Our target is a fungal alpha-galactosidase.

Its sequence, which may cover just one domain, is: MCYFSAGSYEDWRPDKASFLPSDKGSPLEGWPGEFWLNTSSTNVRSIMATRIQMAKDKACDGIDPDNVDGYDNTNGLSLSPATAADFVKYLSQEAHSRGLSMGLKNAGDIINEVLPFVEWQVNEQCVQYDDCGQLAPFIAQNKPVFHIDFGNEGIF

We start from this minibinder: FIPGSIAVEVTLTDYDGRRHRVIAEAGRIDEDMRRFIARFVAGKYLTGVVVRPSDVTVTPEDLDDLLERGSVVLTIEGREFHFRRLN

Every structure and effect here comes from computing and comparing predictions, and none is measured.

## Round 1: H20N/I23V

We begin on the binder's second strand with H20N/I23V. H20 has no lasting contact with the target, while I23 rests against target H147 and shares a backbone hydrogen bond with it.

Judged against the starting design, our first reference, the pair confers no change in predicted binding, so we leave it behind. N20 remains unengaged and V23 keeps both interactions, which suggests that isoleucine's extra carbon adds little.

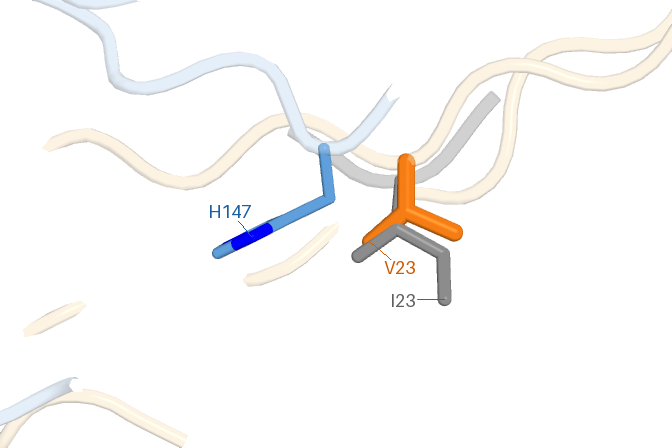
Here is I23V beside target H147, with the old side chain in gray, the new one in orange and the target in blue. Throughout, dashed lines are the polar contacts of just the one model drawn; the text goes by what most predictions agree on, which may be fewer bonds.

## Round 2: F1M/R28I

Now take two loop substitutions, F1M/R28I. Binder F1 has no regular partner, while R28 lies against target N142 and makes a backbone hydrogen bond to it.

With these applied, predicted binding is greatly enhanced, and this becomes the reference. The new methionine finds no partner either, and I28 keeps only the hydrogen bond. The contacts don't explain the gain, and we can't assign it to either substitution.

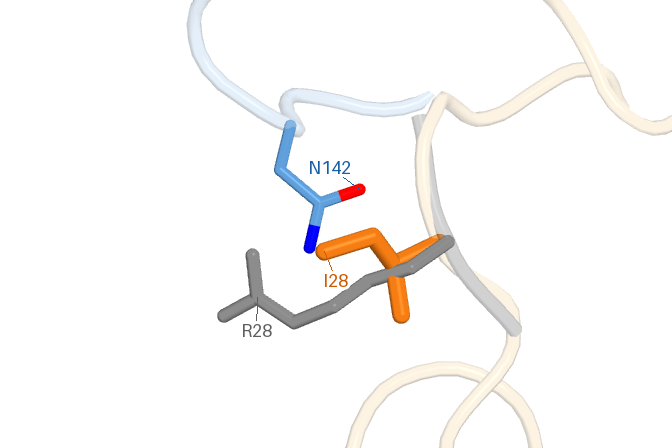
We see R28I next to target N142.

## Round 3: P3A/F40M

Next comes P3A/F40M. Loop residue P3 grazes target I139, and F40, on the binder's first helix, sits against target M1, W120, F146 and I148.

Against the reference, the prediction is a tie, and we keep neither. A3 still grazes I139. M40 trades target I148 for F150, while binder K44 leaves I148 and hydrogen-bonds to the backbone of target D149. Methionine seems large and greasy enough to stand in for the ring.

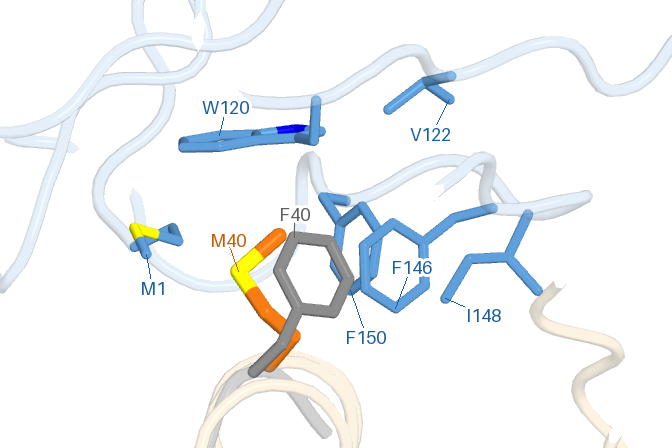
F40M appears among target M1, W120, F146, I148 and F150.

## Round 4: E25D/A26N

Back on the second strand, consider E25D/A26N. E25 pairs with the backbone of target V145, and both leans on and hydrogen-bonds to target H147. A26 just brushes target I139 and N142.

Compared with the reference, the pair confers sharply diminished predicted binding and is dropped. There is no reliable placement of the binder from which to read contacts. Aspartate and asparagine both tend to suit strands poorly, so they may unsettle the edge that pairs with the target.

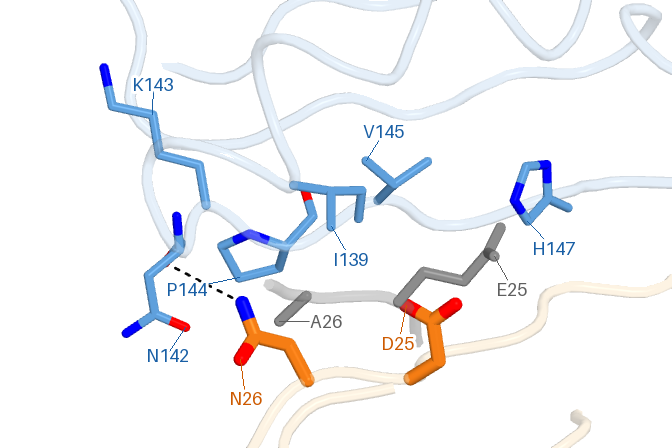
E25D/A26N is shown with target I139, N142, V145 and H147.

## Round 5: E25R/F36W

What about E25R/F36W? E25 holds target V145 and H147, and helix residue F36 nestles against target M1, W120, P144 and F146.

With both in place, binding is expected to be reduced, so the reference stands. R25 loses the hydrogen bond to H147. W36 touches target M1 and S101 but gives up the other three partners, and a new salt bridge from binder R21 to target D149 doesn't compensate. Tryptophan may be too bulky here, though the charge reversal could also matter.

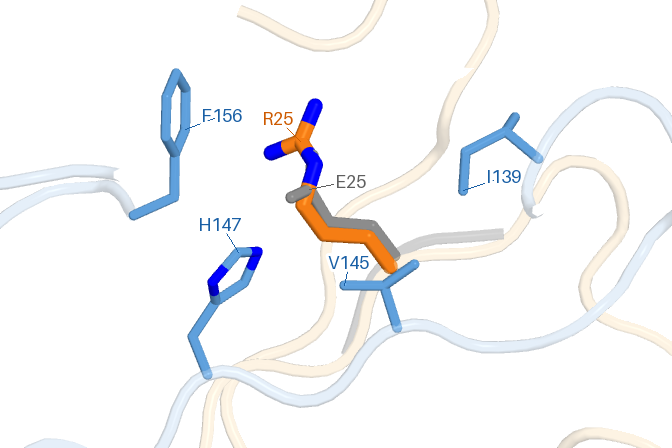
This is E25R near target I139, V145, H147 and F156.

## Round 6: I28L/F40Q

We turn to I28L/F40Q. Binder I28 makes a backbone hydrogen bond to target N142, and F40 covers target M1, W120, F146 and I148.

On predicted binding, the advantage goes to the reference by a wide margin, and we discard the variant. L28 keeps its bond, but Q40 retains only W120 and F146. The binder shifts, its F36 losing target M1 and its K44 losing I148. Since methionine was tolerated at 40, the likely trouble is a polar amide on a hydrophobic patch.

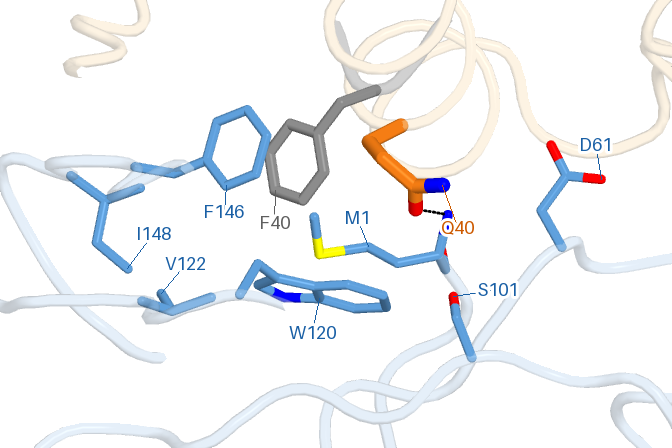
Around F40Q are target M1, W120, V122, F146 and I148.

## Round 7: I28E/R34L

Our next pair is I28E/R34L. I28 has that backbone bond to target N142, and R34, on the first helix, makes no consistent contact.

Judged against the reference, these confer improved predicted binding, and we carry both forward. E28 makes the same bond and L34 stays unengaged, so the contacts offer no explanation. Both changes make the binder more negative, which might matter, but that is a guess.

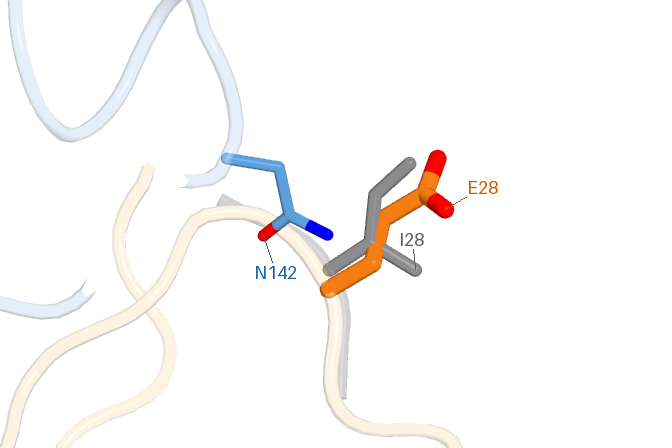
I28E is drawn alongside target N142.

## Round 8: R39A/P53K

Now look at R39A/P53K. Both binder positions lie near target D61: helix residue R39 forms a salt bridge with it, and loop residue P53 only skims it.

With the pair applied, modelled binding is enhanced, giving us a new reference. The salt bridge disappears, but K53 makes a backbone hydrogen bond to D61. Binder V50 also settles on target C60, and binder R52 on target A59 and D61. Perhaps removing proline frees the loop, or removing arginine makes room for it; we can't separate the two.

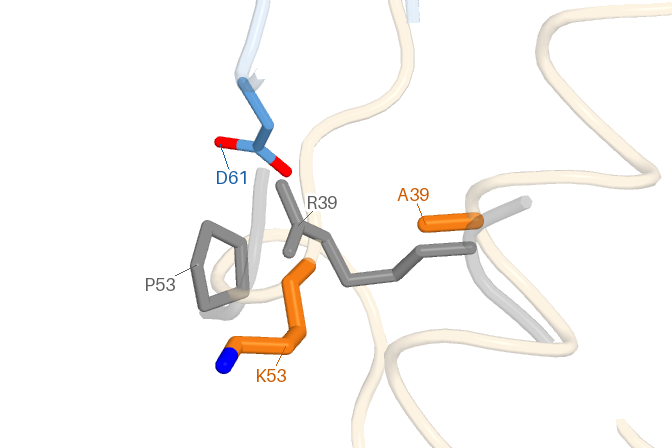
We see P53K and R39A with target D61.

## Round 9: E25M/E28Q

E25M/E28Q removes two negative charges. On the strand, E25 engages target V145 and H147, while in the loop, E28 bonds to target N142.

Variant versus reference comes out as a predicted tie, so the glutamates stay. M25 keeps the backbone pairing and leans on V145 instead of H147, and Q28 keeps its bond. The side-chain hydrogen bond to H147 therefore looks dispensable.

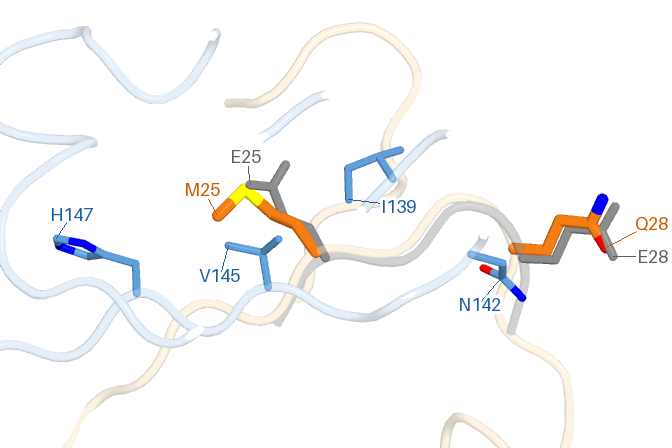
E25M/E28Q appears with target I139, N142, V145 and H147.

## Round 10: E28D/Y45F

Here we have E28D/Y45F. E28 bonds to target N142 through the backbone, and Y45, on the first helix, scarcely reaches target I148.

Set against the reference, the pair confers no change in computed binding and isn't retained. Both contacts persist, and binder R21 gains a salt bridge to target D149 without evident benefit. Apparently neither the longer acid nor the tyrosine hydroxyl does much.

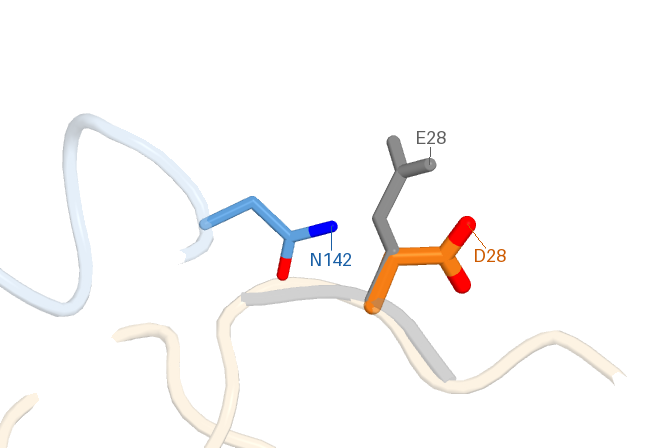
This view shows E28D and target N142.

## Round 11: F36M/R52Y

Consider F36M/R52Y. Helix residue F36 contacts target M1, W120, P144 and F146, and loop residue R52 lies along target A59 and D61.

With these substitutions, predicted binding is greatly reduced, and the reference holds. M36 keeps only W120 and P144. Y52 touches A59 and hydrogen-bonds to its backbone but leaves D61, and the binder loop loses its V50 and K53 contacts too. Two parts of the interface erode together, and either could account for the drop.

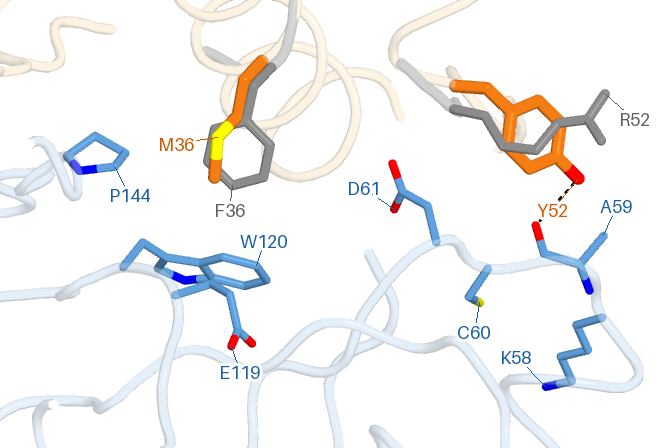
F36M/R52Y is shown with target A59, C60, D61, W120 and P144.

## Round 12: R21I/R52I

R21I/R52I replaces two binder arginines. R21, on the second strand, lightly touches target H147, and R52 rests on target A59 and D61.

The predicted advantage goes to the reference, which we keep. I21 has no stable contact, I52 holds only D61, and binder V50 again loses target C60. Arginine's long, flexible chain may help seat this loop, although neither replacement at 52 comes alone.

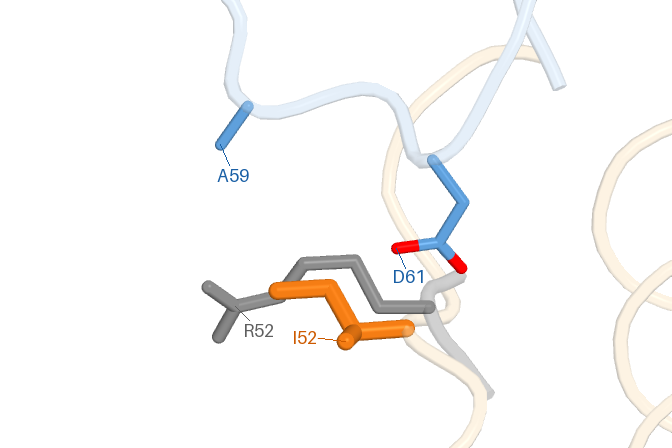
Here R52I sits by target A59 and D61.

## Round 13: I23Y/G27M

Next is I23Y/G27M. Strand residue I23 pairs with and rests on target H147, and loop residue G27 makes a backbone hydrogen bond to target N142.

Relative to the reference, this confers no change in expected binding, and we move on without it. Those interactions survive, Y23 adds target F156, and M27 lies against target I139 and N142. However, binder I2 loses target V145 and binder M33 loses N142, so gains and losses may cancel.

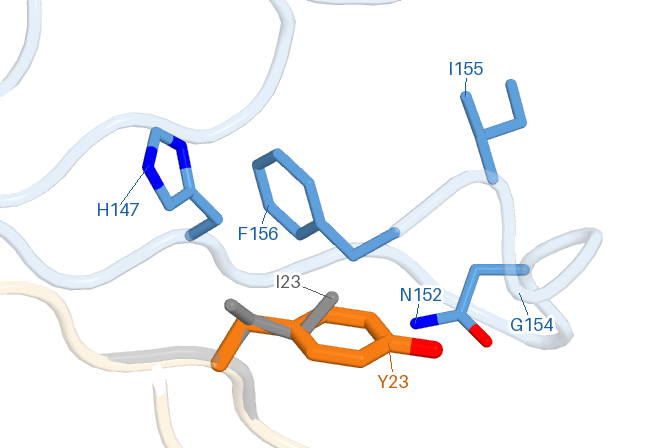
I23Y is drawn with target H147, N152, I155 and F156.

## Round 14: I2V/E28P

Now we try I2V/E28P. Near the binder's N-terminus, I2 touches target L135, A136, I139 and V145, while E28 bonds to target N142.

With both applied, binding is predicted to be maintained, and the reference is unchanged. V2 loses only V145, so a smaller hydrophobic residue seems adequate. P28 rests on N142, but the hydrogen bonds from binder positions 27 and 28 vanish, as does binder M33's contact there. Those links to N142 appear not to be essential.

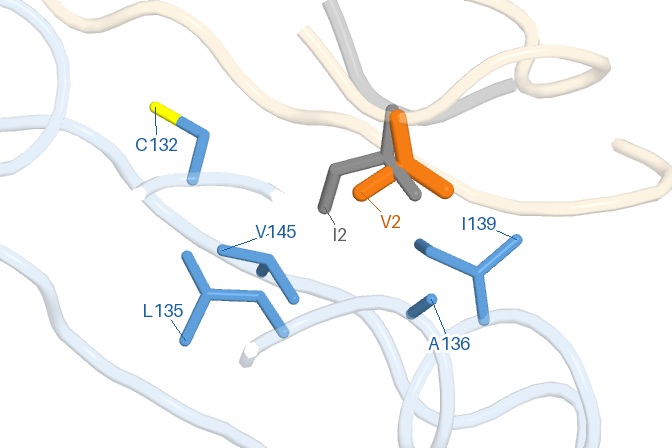
I2V faces target C132, L135, A136, I139 and V145.

## Round 15: I23R/A24V

I23R/A24V changes neighbors on the second strand, where I23 meets target H147 and A24 meets target F146.

In predicted binding, variant and reference tie, so neither substitution is adopted. R23 keeps both interactions with H147 and adds target V127, and V24 stays on F146. Meanwhile binder I2 loses target V145, and binder V22 loses F146. Position 23 probably tolerates such variety because its hydrogen bond uses the backbone.

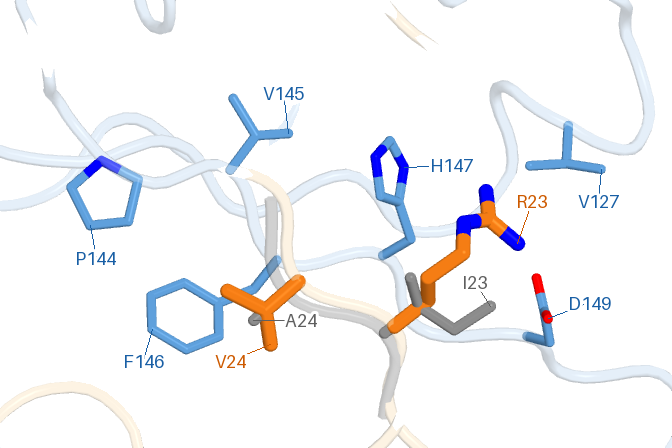
We see I23R/A24V with target V127, V145, F146 and H147.

## Round 16: I23R/A24I

I23R/A24I revisits those positions, again starting from isoleucine on target H147 and alanine on target F146.

Judged against the reference, it confers no change in modelled binding and is set aside. Both positions keep their partners. Binder A26 gains target P144, and binder K44 is no longer close to the like charge of target K105, but I2 and V22 suffer the same losses as in the previous round. Extra bulk at 24 seems merely to redistribute contact.

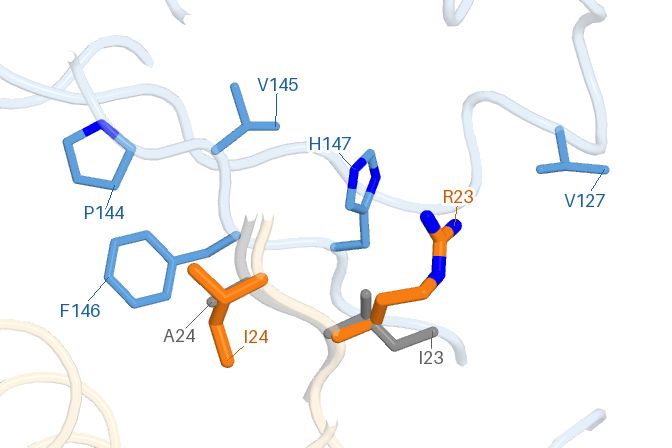
I23R/A24I appears beside target V127, P144, F146 and H147.

## Round 17: I2D/A26E

I2D/A26E introduces two acids. Binder I2 covers target L135, A136, I139 and V145, and A26 has only glancing contact with target I139 and N142.

Between variant and reference, the predicted advantage lies with the reference, so it stays. D2 hardly reaches even I139. E26 contacts target N142 and P144 and bonds to the backbone of target K143, but binder S5 and G27 lose their contacts, and E25 leans on I139 instead of target H147. Putting a charge against a hydrophobic patch is a plausible cause, though E26 may contribute.

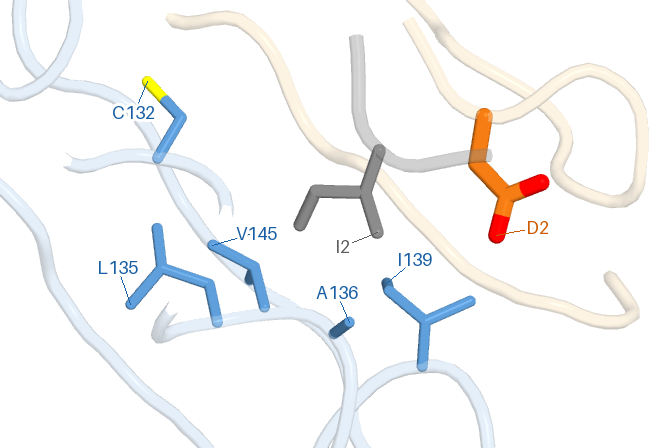
Here is I2D with target C132, L135, A136, I139 and V145.

## Round 18: E25Y/F40M

Take E25Y/F40M. Strand residue E25 engages target V145 and H147, and helix residue F40 now sits on target M1, W120, V122 and F146.

With this pair applied, predicted binding is reduced, and we don't keep it. Y25 preserves the backbone pairing but leaves H147 to lean on V145, and M40 loses V122. F40M was tolerated earlier, which casts suspicion on the tyrosine, but that was with a different partner substitution and reference.

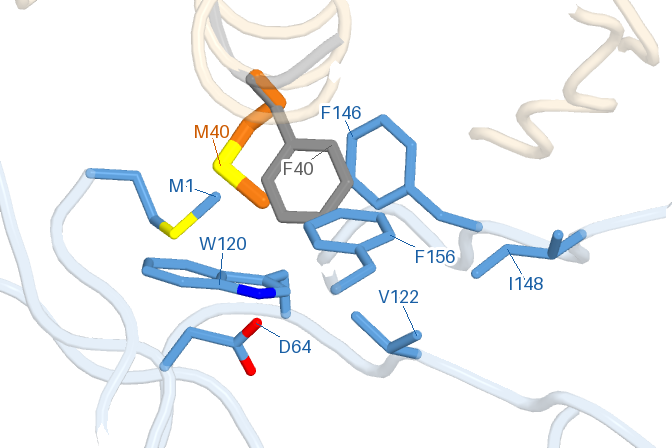
F40M is shown amid target M1, W120, V122, F146 and I148.

## What this target wants

The best design overall comes from round 8. It carries F1M/R28E/R34L/R39A/P53K, has a confidently modelled interface, and is predicted to bind far better than our starting point.

Its sequence is: MIPGSIAVEVTLTDYDGRRHRVIAEAGEIDEDMLRFIAAFVAGKYLTGVVVRKSDVTVTPEDLDDLLERGSVVLTIEGREFHFRRLN

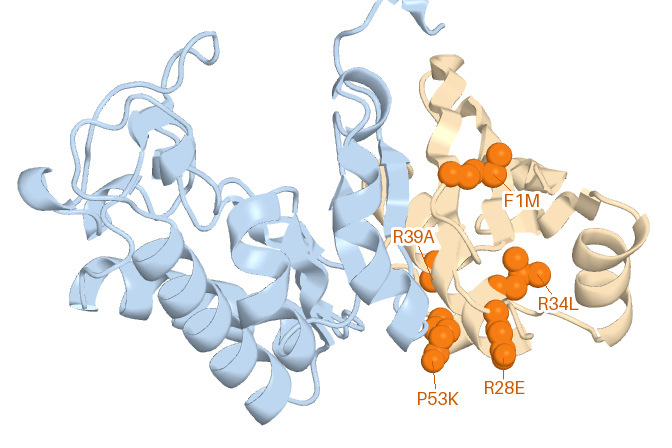
The whole final complex has the target in pale blue, the binder in pale orange, and side chains that differ from the start as orange spheres.

So what do the predictions favor? First comes a binder strand whose positions 23 and 25 pair with the backbones of target H147 and V145. Position 23 accepts varied side chains, 24 takes alanine, valine or isoleucine, and 25 accepts glutamate or methionine.

Second, they favor hydrophobic coverage: phenylalanine at 36 and phenylalanine or perhaps methionine at 40 over target M1, W120 and F146, with isoleucine or valine at 2 against target L135, A136 and I139.

Third, they favor a loop bringing binder V50, R52 and K53 onto target A59 through D61, even at the cost of a salt bridge. Beside target N142, position 28 is permissive, though the best designs lack its original arginine.

Because substitutions come in pairs, the cautions are inferences. The predictions argue against polar residues at 2 or 40, aspartate and asparagine together at 25 and 26, arginine or tyrosine at 25, and replacing F36 or R52. They also suggest that a new contact often brings nothing when an existing one is lost.